# Nanobody substitutions against a DUF2007 domain-containing protein

The target was a DUF2007 domain-containing protein from Bacteroidota.

Target sequence: MENDWKRIKIFTNAIEAEIVKQMLEENGIPAVVLNKQDSSYLFGKIELYVNENAIEIAERLIEEAEGDR

Starting nanobody (numbered sequentially, like the target): QVQLVESGGGLVQPGGSLRLSCAASRSIVSFAYIGWYRQAPGKERESVASHIRRRSAKYADSVKGRFTISRDNAKNTVYLQMNSLKPEDTAVYYCTTYDGATLELSWGQGTQVTVSS

Predicted starting complex, target first:
């Protein structure tokens, strides 16, 4: 496995993170949400990861979705 | 790994048309992303046209209305129709694809397009 997973966006709202994850996956881009708020006691962040090969594609999808709102 | 082979490039006069083809070595039905990039001498590679599954095709401002990306799943081929060509469209054009099932981003070797009198 020569490909790494990279954090492409940080959220404070778990629902928003899951919506973005689902949007990426509907477009064929696997994504992972990591909720560090539960893991660390802290005010932590909810992080969205995609494979490094999909970074540019995922960022364009997110930008388009935000523009549509 | 998918192999991508571009063809259809060549020398064309300003105002002319070309259709680029990108033949894939396997089914393209699962590809989340298909795209065309170009690189002119001394410049960085730039996105020209792309299509992400379930979204509309996107184009660079410099080619909107002149270029059309498409795909034919039965032939495992991606196309770029280029109309009203201009000298500034001169570049090597590359096909690229992303398959979310395998997490593989692939690039072709490129095809030269030259728009000149």
């Amino acid at each position: 496995m020569e490909n790494d997973w990279k954090r492409i966006k940080i959220f404070t709202n778990a629902i928003e993170a899951e919506i973005v994850k689902q949007m990426l996956e509907e477009n064929g881009i696997p994504a992972v949400v990591l909720n560090k708020q539960d893991s660390s006691y802290l005010f932590g962040k909810i992080e969205l990861y995609v494979n490094e090969n999909a970074i540019e594609i995922a960022e364009r999808l997110i930008e388009e979705a935000e523009g549509d709102r | 790994q998918v192999q991508l082979v571009e063809s259809g490039g060549g020398l064309v006069q300003p105002g002319g048309s070309l259709r680029l083809s990108c033949a894939a070595s396997r089914s393209i039905v699962s590809f989340a992303y298909i795209g065309w990039y170009r690189q002119a001498p001394g410049k960085e590679r730039e996105s020209v046209a792309s299509h992400i599954r379930r979204r509309s095709a996107k184009y660079a401002d410099s080619v909107k209305g002149r270029f059309t990306i498409s795909r034919d799943n039965a032939k495992n081929t991606v196309y770029l129709q280029m109309n009203s060509l201009k000298p500034e469209d001169t570049a090597v054009y590359y096909c690229t694809t992303y398959d979310g099932a395998t997490l593989e981003l692939s690039w072709g070797q490129g095809t030269q397009v030259t728009v000149s009198s």

All structures and outcomes below were computed by prediction, and none was measured in a laboratory.

## 1. G100V/L103M

In the binder's CDR3, Gly100 grazed target Gly28 and Pro30, while Leu103 packed against target Pro30 and Asn51 and made a backbone hydrogen bond to Asn53. The mutant scored far below the parent sequence. No reliable pose was predicted. Valine may have crowded the target loop, or methionine may have fitted less well than leucine.

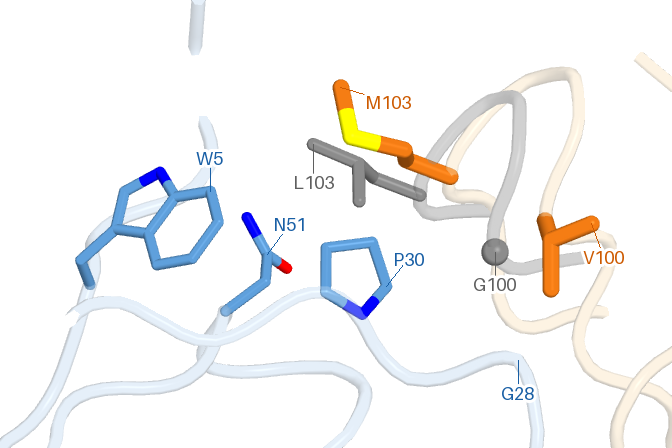
G100V/L103M overlaid on the parent pose near target Trp5, Gly28, Pro30 and Asn51, with old side chains in gray, new ones in orange and target residues in blue. These views use one predicted model apiece and draw its polar contacts as dashes; the text counts only contacts that most of the models share.

## 2. Y33H

Tyr33, in CDR1, rested against Ile57 on a target helix. Histidine scored above it, and Y33H was carried forward. His33 kept the Ile57 contact, although binder Tyr98 lost its packing on target Ile29. The smaller ring may have fitted more easily, but no new contact explained the gain.

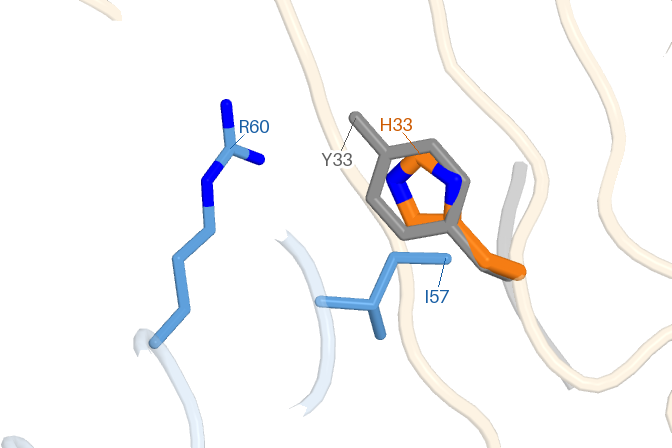
Y33H beside target Ile57 and Arg60.

## 3. V29T

Val29 of CDR1 had no stable contact with the target. The mutant scored about level with the parent sequence and was not kept. Thr29 also stayed clear of the target, while framework Tyr37 gained packing on target Glu56. A similarly shaped side chain outside the interface probably mattered little.

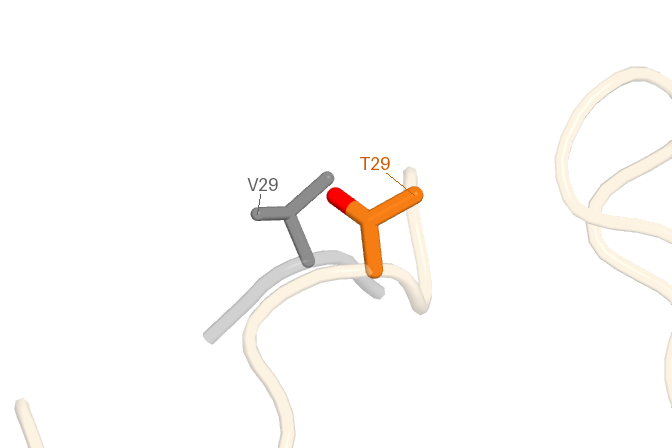
V29T, with no target residue near enough to draw.

## 4. S50G

Ser50, in CDR2, formed a hydrogen bond with target Arg60. Glycine here scored far below the parent sequence, and the complex could not be modelled with confidence. Loss of the hydroxyl may have contributed, as may greater backbone flexibility at the base of the loop.

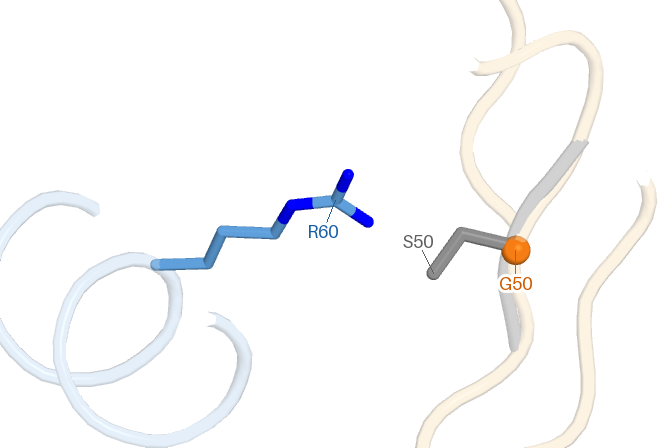
S50G overlaid on the parent pose near target Arg60.

## 5. A32P

Ala32 of CDR1 lay against Gly28 in a target loop. The proline mutant scored far below the parent sequence and had no dependable pose. Proline restricts the backbone and removes an amide hydrogen, which may have distorted CDR1 where it approached the target.

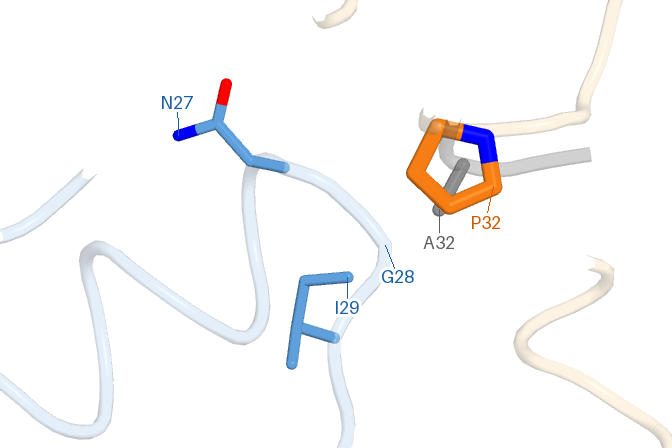
A32P near target Asn27, Gly28 and Ile29.

## 6. R55G

Arg55, in CDR2, packed against target Asn27, Leu61 and Glu64 and formed salt bridges with Glu64 and Asp68. Replacing it with glycine gave a score far below that of the parent sequence. The placement of the binder became uncertain, plausibly because glycine offered neither packing nor charge.

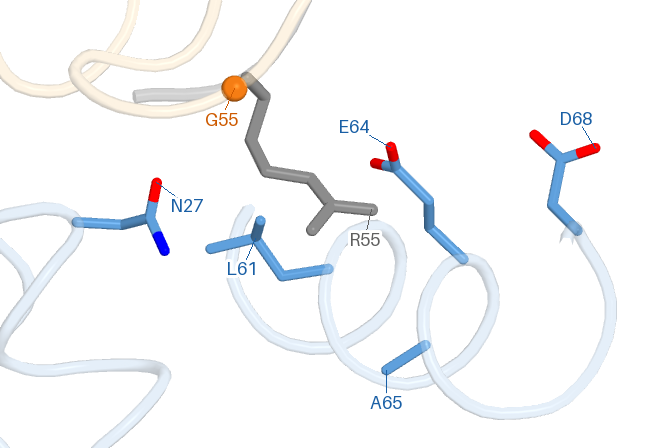
R55G near target Asn27, Leu61, Glu64 and Asp68.

## 7. R55D

Aspartate replaced the same arginine, the partner of target Glu64 and Asp68. This mutant also scored far below the parent sequence, without a credible pose. Aspartate was probably too short to cover target Leu61, and its negative charge would be expected to repel the two acidic residues.

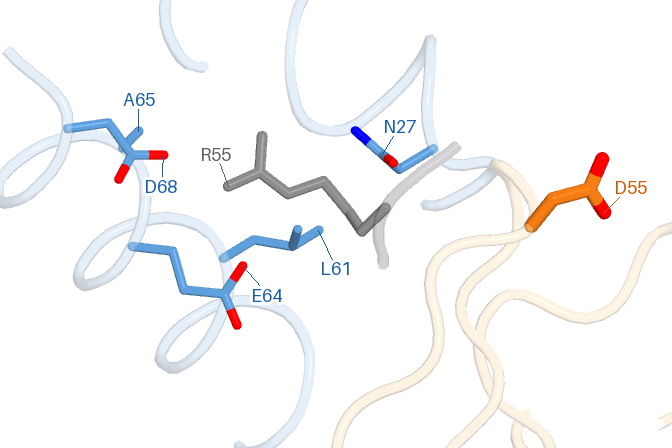
R55D overlaid on the parent pose near target Leu61, Glu64 and Asp68.

## 8. I52F/R55Q

Ile52 of CDR2 packed against target Asn27, Ile57 and Leu61, close to the salt-bridging Arg55. The double mutant scored above the parent sequence, and both substitutions were retained.

Phe52 covered a broader patch of the target, comprising Ile29, Ile57, Arg60, Leu61 and Glu64. Gln55 kept only the Leu61 contact. Binder Arg54 moved from target Glu26 to Asn27, adding a backbone hydrogen bond, and Ser50 lost its hydrogen bond to target Arg60. That bond and the salt bridges were thus dispensable in this context. Wider hydrophobic packing may have outweighed their loss, although neither substitution was tested alone.

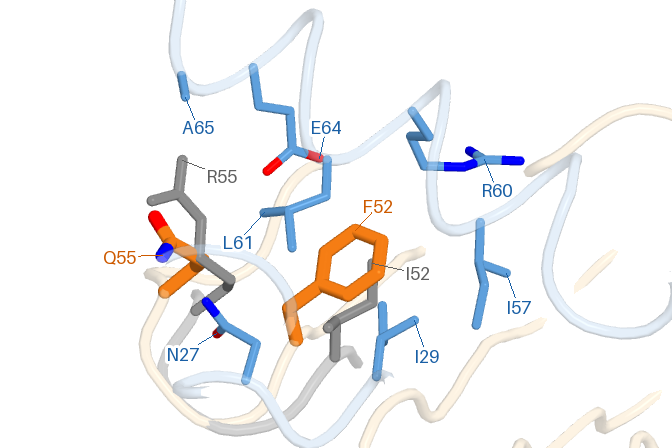
I52F/R55Q among target Asn27, Ile29, Ile57, Arg60, Leu61 and Glu64.

## 9. S50P/F52Y/L105T

Ser50 now only brushed target Arg60 and Glu64, Phe52 covered the hydrophobic patch, and Leu105 of CDR3 packed against target Asn53. The score fell far below that of the parent sequence, and no pose was trustworthy. Proline may have strained CDR2, or the tyrosine hydroxyl may have been buried unfavorably; the three effects could not be separated.

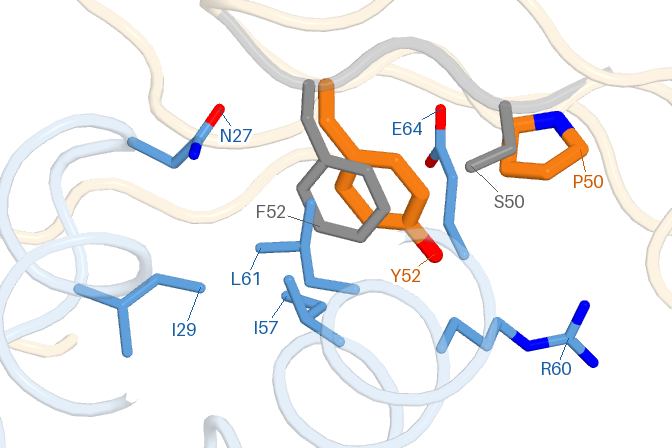
S50P and F52Y near target Ile29, Ile57, Arg60, Leu61 and Glu64.

## 10. R53Q/Q55Y/L105V

Arg53 of CDR2 hydrogen-bonded to the backbone of target Glu26 and packed against Asn27. Gln55 touched target Leu61, and Leu105 touched target Asn53. This combination scored far below the parent sequence.

Gln53 made no lasting contact, Val105 scarcely reached target Asn53, and Tyr55 left Leu61 to pack and hydrogen-bond with target Asn27. Binder Ser50 and Tyr98 gained hydrogen bonds to target Glu64 and the Gly28 backbone, respectively. However, Ala32 lost target Gly28, Phe52 lost Ile29, and Arg54 lost its backbone bond to Asn27. The new bonds apparently did not compensate for the looser hold on the target loop.

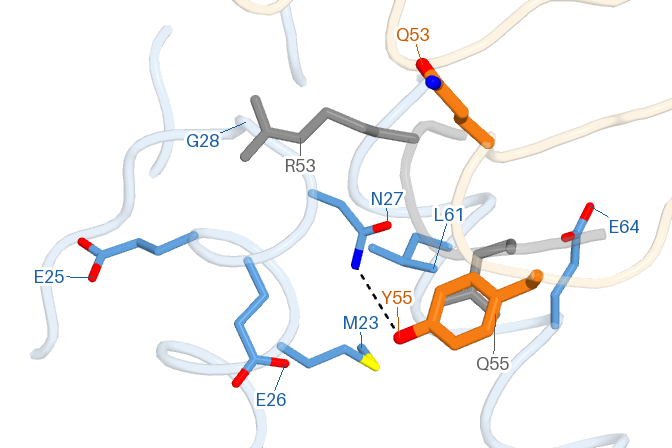
R53Q and Q55Y near target Glu26, Asn27, Leu61 and Glu64.

## 11. Y98F/G100S

Tyr98 of CDR3 packed against target Asn53, Ala54 and Ile57, while Gly100 skirted target Gly28 and Pro30. The mutant scored below the parent sequence.

Phe98 kept Ala54 and Ile57 but lost Asn53, and Ser100 pressed against Gly28. Binder Ala32 lost target Gly28, Phe52 lost Ile29, and Tyr37 lost a hydrogen bond to Glu56, while Ser50 and Arg54 gained contacts with target Glu64 and Glu26. Either the missing tyrosine hydroxyl or the added bulk at position 100 could have disturbed the fit.

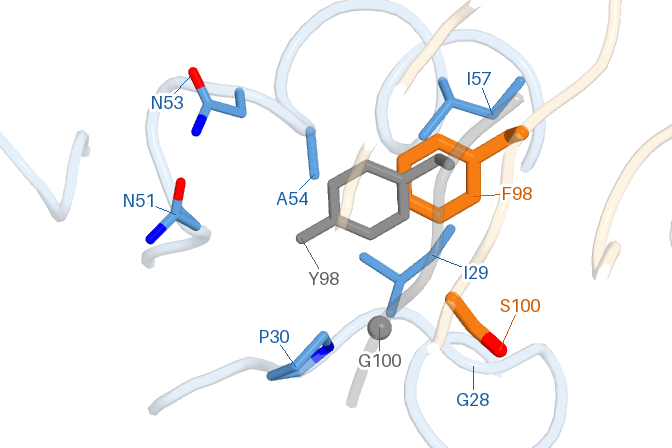
Y98F/G100S near target Gly28, Pro30, Asn53, Ala54 and Ile57.

## 12. G100R

Gly100, in slight contact with target Gly28 and Pro30, was changed alone. Arginine scored far below glycine and yielded no reliable pose. Together with the valine and serine mutants, this suggested that the position had little room for a side chain or needed the backbone freedom of glycine.

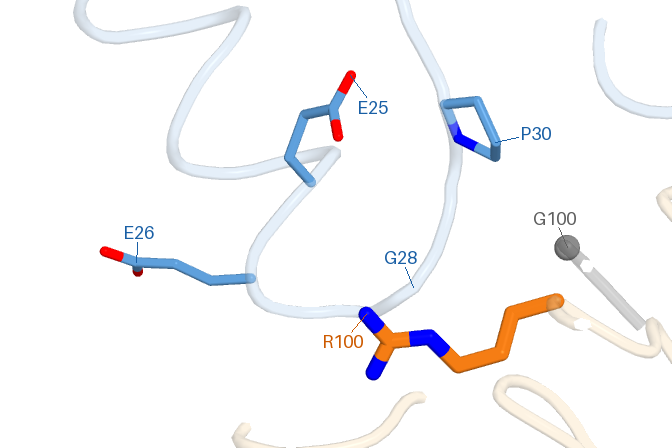
G100R overlaid on the parent pose near target Glu25, Glu26, Gly28 and Pro30.

## 13. H33I/F52L

His33 and Phe52 both contacted target Ile57, with Phe52 extending over the surrounding patch. With both rings replaced, the mutant scored far below the parent sequence, and its docking was uncertain. Branched side chains may have covered this surface less well, although the earlier tolerance of Ile52 argued against a strict need for a ring there.

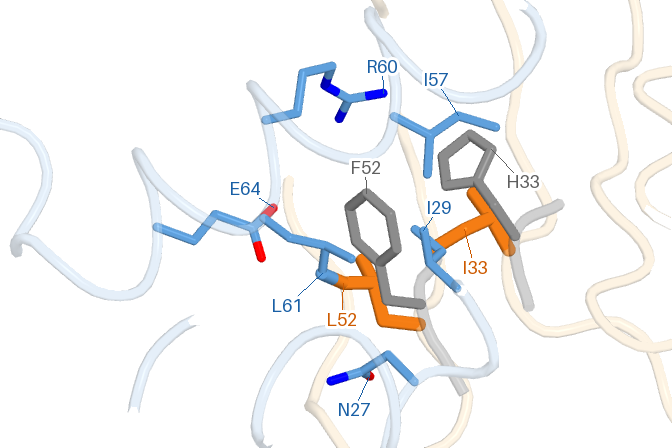
H33I/F52L near target Ile29, Ile57, Arg60 and Leu61.

## 14. A32Y/F52L/Q55G

Ala32 touched target Gly28, while Phe52 and Gln55 shared target Leu61. The result was a score far below the parent sequence and no convincing pose. Tyrosine may have been too large beside the target loop, and the other two substitutions probably reduced packing on the helix. Gly55 had already fared poorly alone.

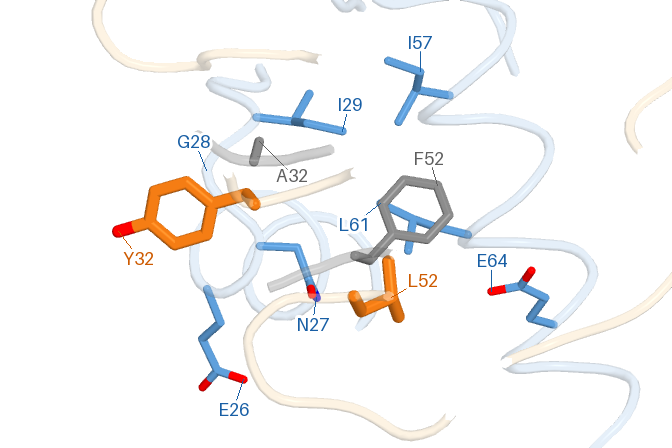
A32Y and F52L near target Asn27, Gly28, Ile29, Ile57 and Leu61.

## 15. A32T/L103Y/L105G

Ala32 lay against target Gly28, Leu103 engaged target Pro30, Asn51 and Asn53, and Leu105 also touched Asn53. The mutant scored on a par with the parent sequence and was not carried forward.

The pose shifted. Thr32 packed against target Asn27 and hydrogen-bonded to its backbone, Tyr103 covered target Met1, Gly28 and Pro30, and Gly105 made no stable contact. Binder Phe52 traded target Ile29 for Asn27, Ser50 gained a hydrogen bond to target Glu64, and Tyr37 lost its bond to target Glu56. Gains and losses appeared to balance.

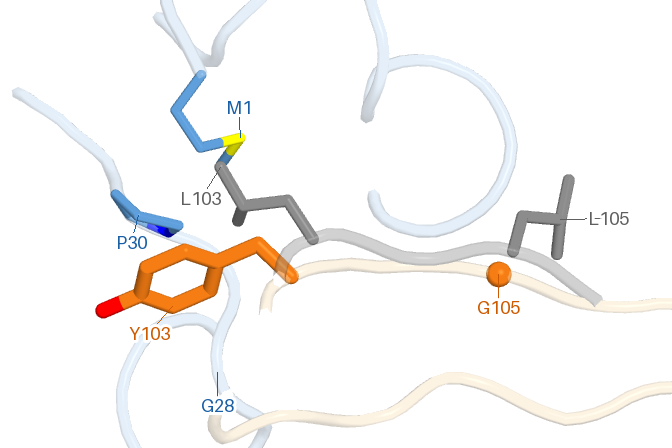
L103Y and L105G near target Met1, Gly28 and Pro30, with the parent binder overlaid on the new pose.

## 16. S30G/I34T/Q55R

Ser30 and Ile34 of CDR1 had no persistent target contacts, and Gln55 touched only target Leu61. This mutant scored above the parent sequence, and all three substitutions were kept.

Arg55 retained Leu61, packed against target Glu64 and restored the salt bridges to Glu64 and Asp68, now alongside Phe52. Charge pairing was a plausible source of the gain. Gly30 and Thr34 remained out of contact, but indirect effects on CDR1 could not be excluded.

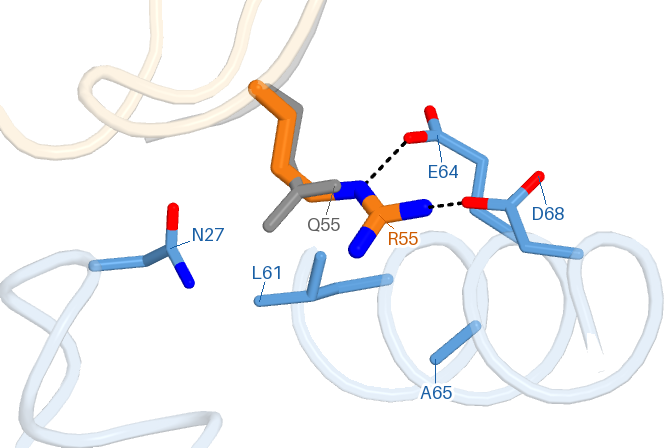
Q55R near target Asn27, Leu61, Glu64 and Asp68.

## Final design and target preferences

Mutant 16 was the best design overall. It differed from the start by S30G/Y33H/I34T/I52F, scored far above it and had a confidently predicted interface.

Final sequence: QVQLVESGGGLVQPGGSLRLSCAASRSIVGFAHTGWYRQAPGKERESVASHFRRRSAKYADSVKGRFTISRDNAKNTVYLQMNSLKPEDTAVYYCTTYDGATLELSWGQGTQVTVSS

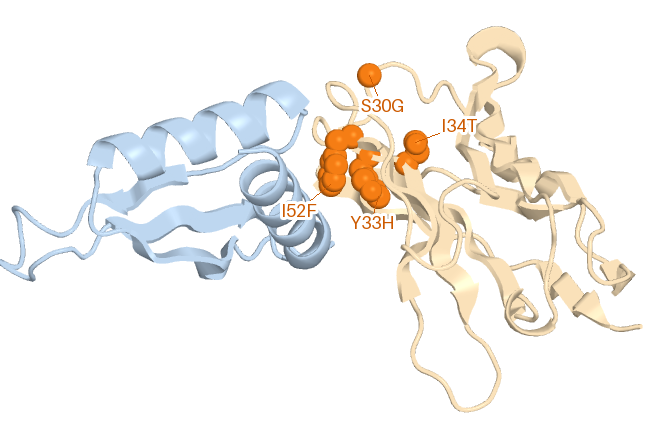
The final complex, with the target in pale blue, the binder in pale orange and side chains that differ from the start as orange spheres.

The predictions favored close packing around target Ile29, Ile57 and Leu61, supplied by binder Phe52, His33 and Tyr98. They also favored a long, positive side chain at binder position 55, facing target Glu64 and Asp68, although glutamine was tolerated with Phe52. Along the target loop, the preferred binder kept small residues at positions 32 and 100, with Arg53 and Arg54 against target Asn27. Framework Tyr37 hydrogen-bonded to target Glu56 and Arg60, and binder Lys58 packed on target Glu64. Leu103 and Leu105 covered target Pro30, Asn51 and Asn53, but were replaceable in one shifted pose.

The clearest substitutions to avoid, each predicted to be damaging alone, were proline at binder position 32, glycine at 50, glycine or aspartate at 55, and arginine at 100. Leucine or tyrosine at 52 was disfavored only in combination with other changes, so that evidence was weaker.